Biochemist: What surface of the target, a bacterial adenylate kinase, does this nanobody cover?

Target: MNKNIHIILLGPPGCGKGTQAQKLIREFGFVQLSTGDMLRAAISKGTEIGMQAKSIIDKGELVSDEIVIGIVRDRIFSTECECGYMLDGFPRTLVQAEKLDQILSDRNQKIDVVLRLCFS

Starting nanobody: QVQLQESGGGLVEAGGSLRLSCLGSGLTSSLTEMGWFRQAPGKEREFVASIDNNGDETNYADSVKGRFTISRDNAKNTVYLQMSSLKPEDTAVYYCAGLTMTGVMVWGQGTQVTVSS

Folding the sequences together gives this model.
Amino acid sequence: MNKNIHIILLGPPGCGKGTQAQKLIREFGFVQLSTGDMLRAAISKGTEIGMQAKSIIDKGELVSDEIVIGIVRDRIFSTECECGYMLDGFPRTLVQAEKLDQILSDRNQKIDVVLRLCFS
Amino acid sequence: QVQLQESGGGLVEAGGSLRLSCLGSGLTSSLTEMGWFRQAPGKEREFVASIDNNGDETNYADSVKGRFTISRDNAKNTVYLQMSSLKPEDTAVYYCAGLTMTGVMVWGQGTQVTVSS
Repeated sequence: MNKNIHIILLGPPGCGKGTQAQKLIREFGFVQLSTGDMLRAAISKGTEIGMQAKSIIDKGELVSDEIVIGIVRDRIFSTECECGYMLDGFPRTLVQAEKLDQILSDRNQKIDVVLRLCFS
Repeated sequence: QVQLQESGGGLVEAGGSLRLSCLGSGLTSSLTEMGWFRQAPGKEREFVASIDNNGDETNYADSVKGRFTISRDNAKNTVYLQMSSLKPEDTAVYYCAGLTMTGVMVWGQGTQVTVSS
């Protein structure tokens, strides 16, 4: 039975692409989750939230925190993330951070580890 | 580490004004954004207002736009919420919050605001 470990990767955008972060992902099998990649995947799959986001992007507008949060929520509770995940570049605002806490708390989950990674 | 301490809550008549303060201590230079959330009994906590570390960008919930003003005094490590035209539905515990450069959220203890009709 797999233990579900939830990790936030803390640092500047793209910090999860460095050698140290990639080693952790490889050794522990965590799924790296960037907001850009999750958004593109939701659009490609044609999910309700993904198509909503696509409409906004096609108009040249910024995707709202609510839509980003919805995409993150769908992804972190998917079967691909059963062994754990690393959030990269999220949360970036007070609203995003508070909503992540609510979403996890609603499922009786919490962030198990907060990693501070520095890349040169 | 960062600690946040709210003050200024209390009882006020509808239509009145109140100013909340949030004093930061510790590594407050690590915060990229500070703001206020509120929670009324039996309701989910909701965003009220935020301000970036330079004071250049502010955001407000639609329910408080035009009535509340967030500001900061970096010399005092203090963020303020000026509340005007208060309504009974503004009654809540108000929480100061901060977001660090690494995405970690810090919360204050909360201060009660009660608006009587």

Structural biologist: Mainly the target helix bearing Leu94, Val95, Ala97 and Glu98, the loop before it, and a neighbouring strand. Numbering is sequential along each chain, rather than by an antibody scheme. All structures and outcomes here are computed, not measured.

Biochemist: Is the binder's Met101→Arg variant predicted to bind more strongly?

Structural biologist: Yes, it appears to. In CDR3, Met101 has no steady contact, whereas arginine grazes target Gly11 and Pro12, and binder Thr102 gains packing on target Val114. The loop may sit better. This becomes the current lead.

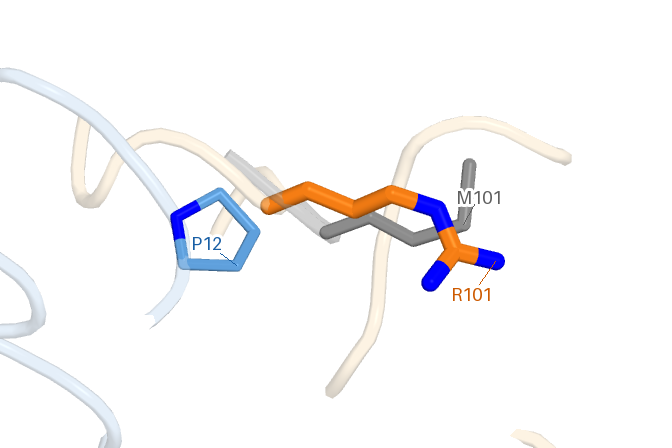
Met101→Arg near target Pro12, with the old side chain gray, the new one orange and target residues blue. These views use one predicted model apiece and draw its polar contacts as dashes; some don't hold up in repeat predictions, and the text doesn't count them.

Biochemist: In what direction, if any, would Thr102→Leu move binding?

Structural biologist: Downward, in the prediction. Threonine rests on target Val114; leucine lies against Arg116 instead, and the binder shifts. The larger side chain may fit this loop poorly.

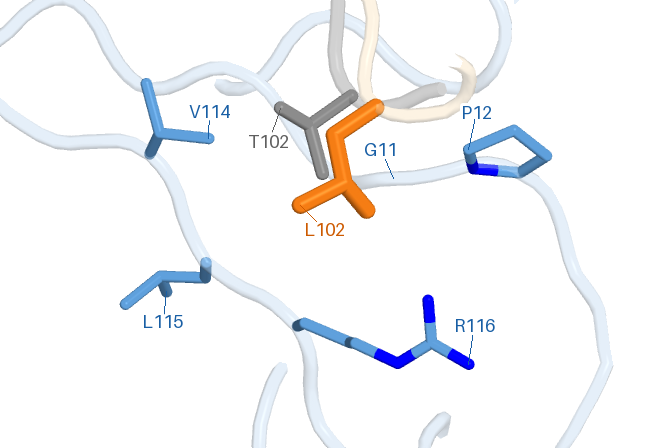
Thr102→Leu with target Val114 and Arg116.

Biochemist: If the binder carried Met34→Val, would binding get stronger?

Structural biologist: No, predicted binding stays about the same. Either side chain at this CDR1 position only brushes target Leu94, so the lead is unchanged.

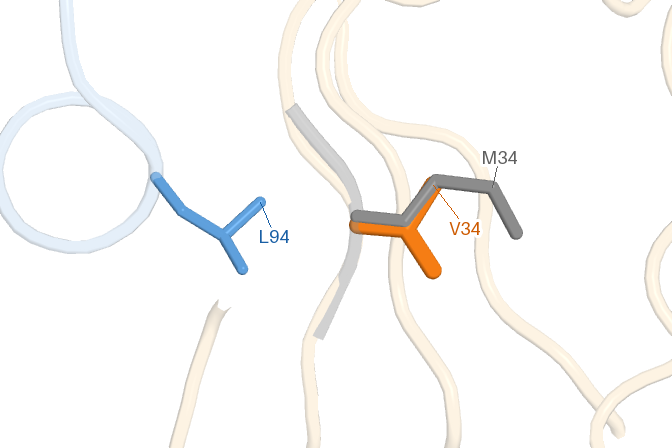
Met34→Val near target Leu94.

Biochemist: How does Gly103→Asp affect the favourability of binding?

Structural biologist: The predicted favourability drops sharply. Glycine lies lightly against target Leu9, Pro91 and Ala97, while the variant cannot be placed reliably. Burying a charge among these nonpolar residues is probably costly.

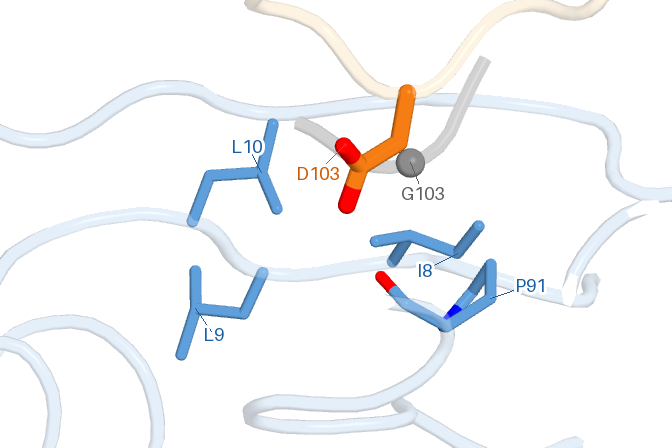
Gly103→Asp with target Ile8, Leu9, Leu10 and Pro91.

Biochemist: Is binding preserved in the Val104→Arg variant?

Structural biologist: Essentially preserved, by prediction. Arginine keeps valine's contact with target Val114 and reaches Ile111. Binder Thr102 gains target Arg116, and binder Met105 trades target Glu98 for Leu94. The changes may cancel, and the lead stays.

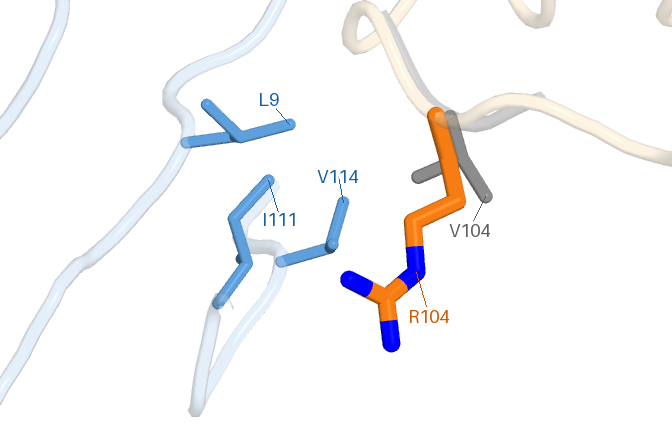
Val104→Arg with target Leu9, Ile111 and Val114.

Biochemist: Is Glu33→Asp + Gly98→Ser + Leu99→Met + Gly103→Ala predicted to bind more strongly?

Structural biologist: No, it appears far weaker, with no dependable placement. In the lead, Glu33 hydrogen-bonds to the backbone of target Leu94, Gly98 skims that residue, and Leu99 covers target Arg92 to Leu94. Disturbing that cluster could be responsible, but no substitution can be singled out.

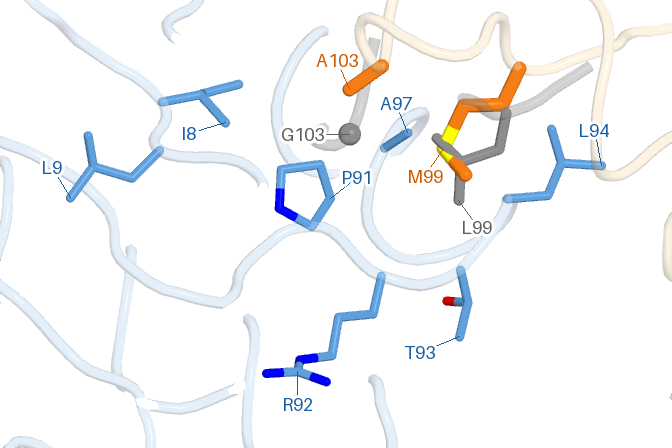
Leu99→Met and Gly103→Ala with target Ile8, Leu9 and Pro91 to Leu94.

Biochemist: Which way would Gly35→Val move binding?

Structural biologist: Steeply downward, the prediction says. This CDR1 glycine just touches target Leu94, and valine yields no trustworthy complex. The missing side chain probably leaves room for that leucine.

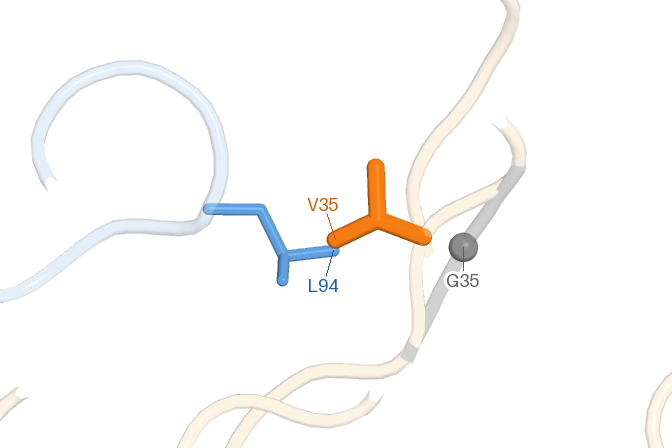
Gly35→Val near target Leu94, with the variant laid onto the earlier design's pose.

Biochemist: Would Leu99→Ile make binding stronger?

Structural biologist: No, it is expected to weaken. Isoleucine keeps leucine's contacts and adds target Pro91, while binder Glu33 gains target Thr93. However, binder Thr102 loses target Val114 and binder Met105 loses target Glu98. Branching nearer the backbone may displace the rest of CDR3.

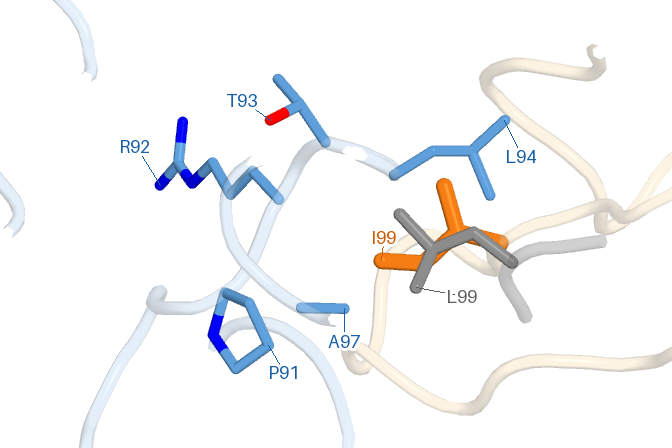
Leu99→Ile with target Pro91 to Leu94 and Ala97.

Biochemist: What does Arg101→Phe do to the favourability of binding?

Structural biologist: It goes down in the prediction. Light contact with target Gly11 and Pro12 gives way to a ring against Arg116. Such pairings can be favourable, so the contacts alone don't explain the loss.

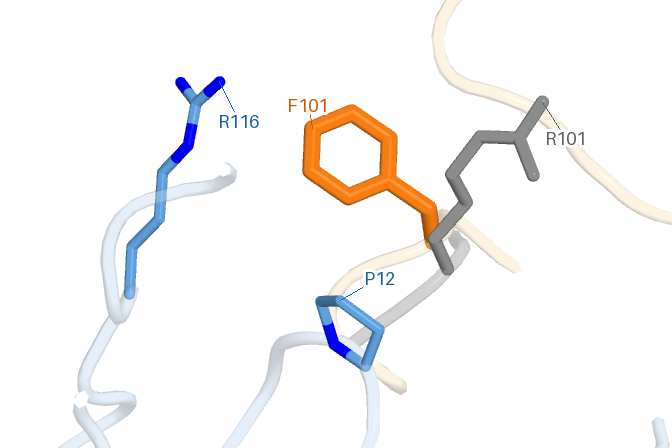
Arg101→Phe with target Pro12 and Arg116.

Biochemist: Is binding preserved with Glu33→Asp + Ser50→Asp + Thr102→Asp + Gly103→Thr?

Structural biologist: No, predicted binding is reduced. Asp102 forms a salt bridge with target Arg116, Thr103 meets target Leu10, and binder Met105 gains target Leu94. But the shorter Asp33 lacks the hydrogen bond to Leu94, and binder Leu99 loses target Arg92. Position 50, in CDR2, grazes Leu94 either way. The lost bond is a suspect, though untested alone.

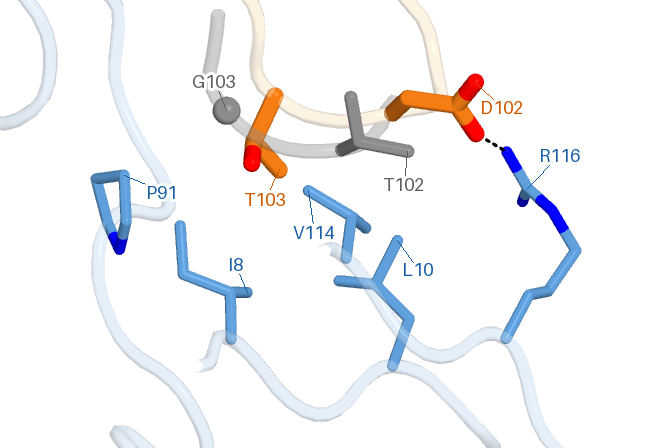
Thr102→Asp and Gly103→Thr with target Ile8, Leu10, Pro91, Val114 and Arg116, the old binder laid onto the new pose.

Biochemist: Is Thr102→Met predicted to bind more strongly?

Structural biologist: No, it appears much weaker. Threonine's packing on target Val114 gives way to no reliable arrangement. As with leucine, extra nonpolar bulk alone seems unhelpful here.

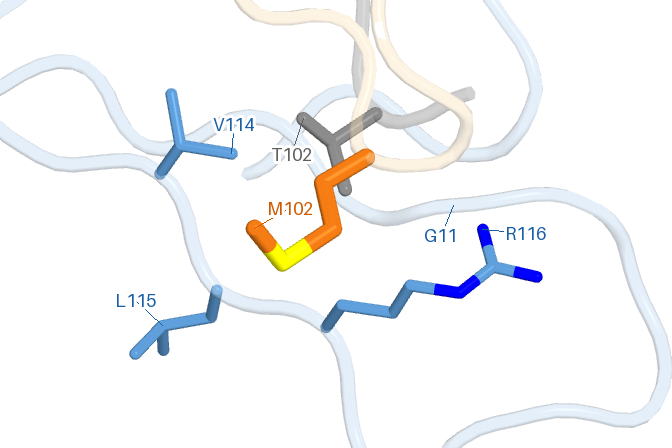
Thr102→Met with target Gly11, Val114, Leu115 and Arg116.

Biochemist: Where would Glu33→Trp take binding?

Structural biologist: Far downward, as modelled, with no credible docking. Glutamate both packs against target Leu94 and accepts a hydrogen bond from its backbone. Tryptophan's ring cannot replace that acceptor and may crowd the site.

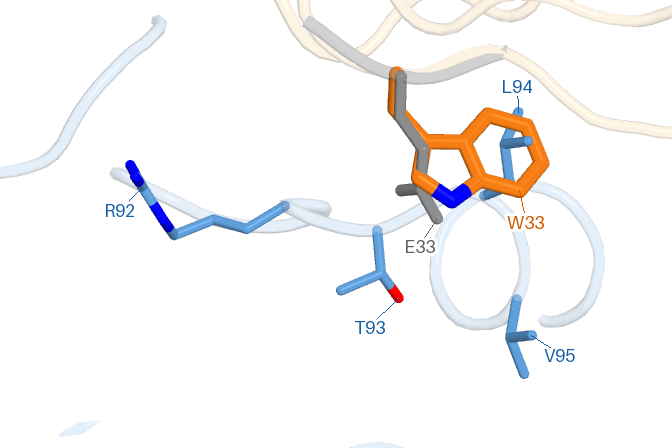
Glu33→Trp with target Arg92 to Val95, the variant laid onto the earlier design's pose.

Biochemist: Would Thr102→Leu + Gly103→Pro + Val104→Arg + Met105→Leu strengthen binding?

Structural biologist: No, predicted binding is about level, so the lead stays. Pro103 sits more snugly on target Leu9 and Pro91, and Leu105 keeps target Ala97 and Glu98. Leu102 only skims the target, and Arg104 has no steady contact. Binder Ala97 gains target Leu94, while binder Leu99 loses target Arg92. Leu102's cost seems to depend on its neighbours.

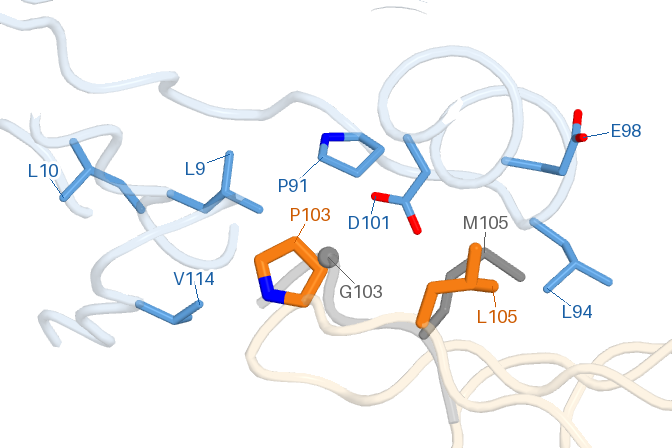
Met105→Leu and Gly103→Pro with target Leu9, Pro91, Leu94 and Glu98.

Biochemist: How is favourability affected by Met34→Val + Thr102→Asp + Gly103→Ala + Val104→Arg?

Structural biologist: It goes up in the prediction, making this the current lead. Ala103 nestles against target Ile8 and Pro91, where glycine made only light contacts nearby. Asp102 brushes target Leu10, Val114 and Arg116, Arg104 brushes Val114, and Val34 still grazes Leu94. Binder Met105 gains Leu94, and binder Leu99 loses target Arg92. The substitutions at 34 and 104 were neutral alone, which points toward 102, 103 or the combination.

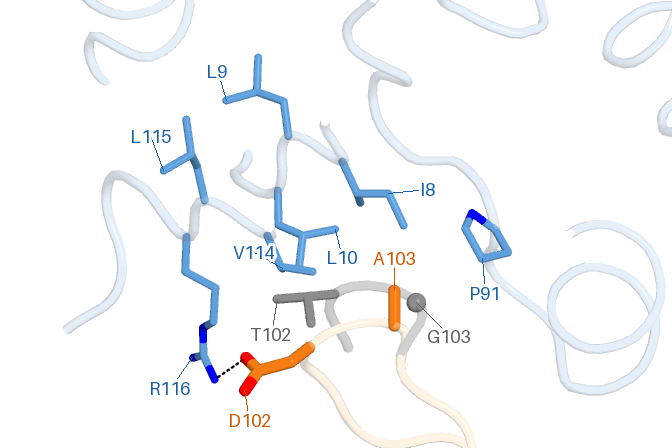
Thr102→Asp and Gly103→Ala with target Ile8, Pro91, Val114 and Arg116.

Biochemist: Is binding preserved with Gly98→Val?

Structural biologist: No, it is predicted to fall. Both residues hardly touch target Leu94, and binder Ala103 even gains target Leu10. Contacts don't explain this; the base of CDR3 may need glycine's flexibility.

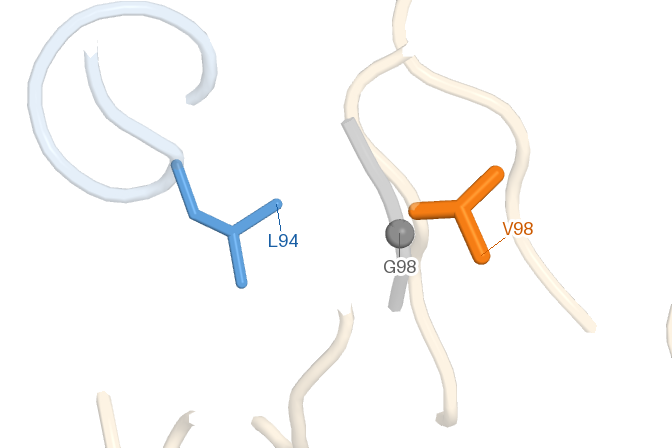
Gly98→Val near target Leu94.

Biochemist: Is Met105→Ala predicted to bind more strongly?

Structural biologist: Yes, it appears stronger and becomes the current lead. Methionine presses on target Leu94, Ala97 and Glu98, while alanine only grazes the first two. Yet binder Ala97 now packs on target Leu94, and binder Asp102 on target Val114. Removing bulk may let the loop settle closer.

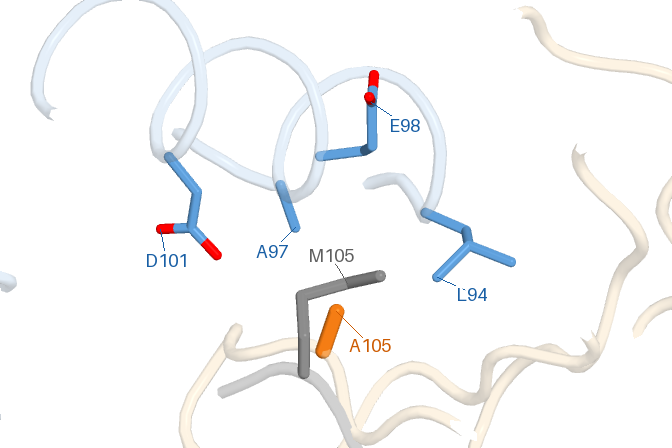
Met105→Ala with target Leu94, Ala97, Glu98 and Asp101.

Biochemist: In what direction would Arg101→Gln + Asp102→Ile + Ala103→Leu + Arg104→Lys move binding?

Structural biologist: Sharply downward, by prediction. In the current lead, binder Arg101 makes a backbone hydrogen bond with target Arg116, binder Asp102 forms a salt bridge with that arginine, and binder Arg104 forms another with target Asp101. All of these vanish: Gln101 and Ile102 make only glancing contact, and Lys104 nothing steady. Leu103 keeps target Pro91 but swaps Ile8 for Leu10. Losing the polar network plausibly matters, though the blame cannot be divided.

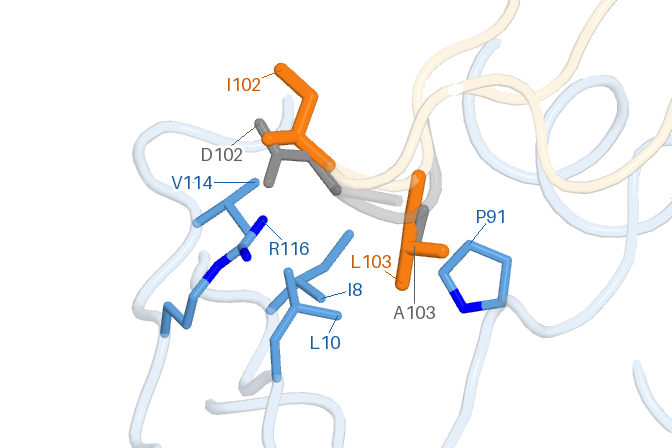
Ala103→Leu and Asp102→Ile with target Ile8, Leu10, Pro91, Val114 and Arg116.

Biochemist: Would Ala103→Gly make binding stronger?

Structural biologist: No, predicted binding weakens greatly. Packing on target Ile8 and Pro91 fades to light contact, and binder Arg101 loses its hydrogen bond with target Arg116. In this loop, the methyl group probably fills a small hollow and steadies the backbone.

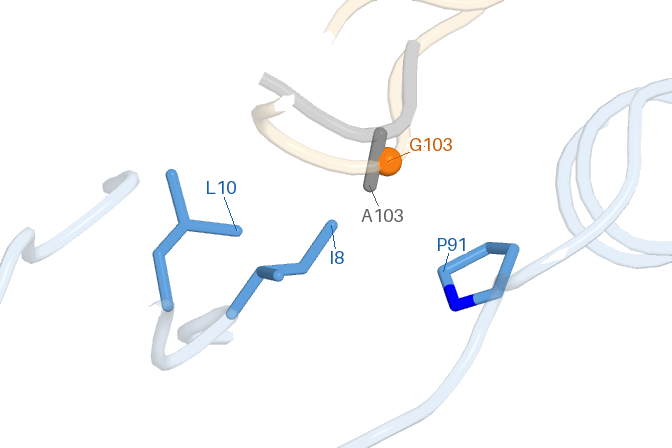
Ala103→Gly with target Ile8, Leu10 and Pro91.

Biochemist: Which design is best overall?

Structural biologist: The one carrying Met34→Val + Met101→Arg + Thr102→Asp + Gly103→Ala + Val104→Arg + Met105→Ala. It is predicted to bind far better than the start, with moderate confidence in the interface.

Final nanobody: QVQLQESGGGLVEAGGSLRLSCLGSGLTSSLTEVGWFRQAPGKEREFVASIDNNGDETNYADSVKGRFTISRDNAKNTVYLQMSSLKPEDTAVYYCAGLTRDARAVWGQGTQVTVSS

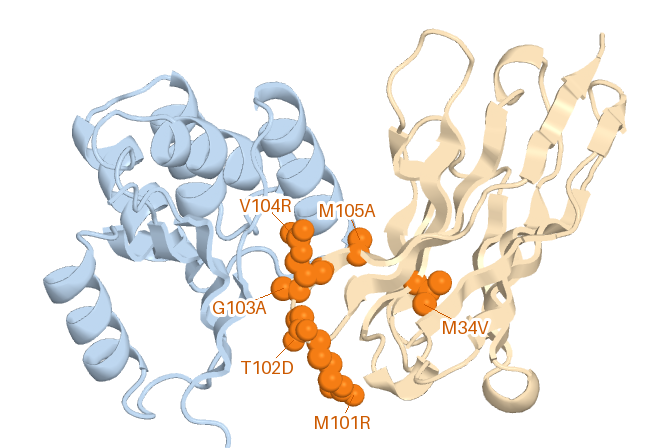
The whole final complex, with the target pale blue, the binder pale orange and side chains that differ from the start as orange spheres.

Biochemist: So what does this target want from a binder?

Structural biologist: The predictions favor a close fit around target Leu94, made by binder Glu33, Phe37, Ala97 and Leu99, with glycines kept at 35 and 98. The framework holds the same helix: binder Phe47 meets target Val95, and binder Arg45 and Trp107 engage target Glu98 through charge and packing, respectively. These framework residues were never varied.

In CDR3, the predictions favor arginine at 101, alanine at 103 against target Ile8 and Pro91, and a small side chain at 105. Binder Asp102 and Arg104 complement target Arg116 and Asp101, although neither is shown to help alone. They disfavor added bulk at 33, 35 or 98, isoleucine at 99, phenylalanine at 101, a large nonpolar residue introduced alone at 102, and aspartate or a return to glycine at 103.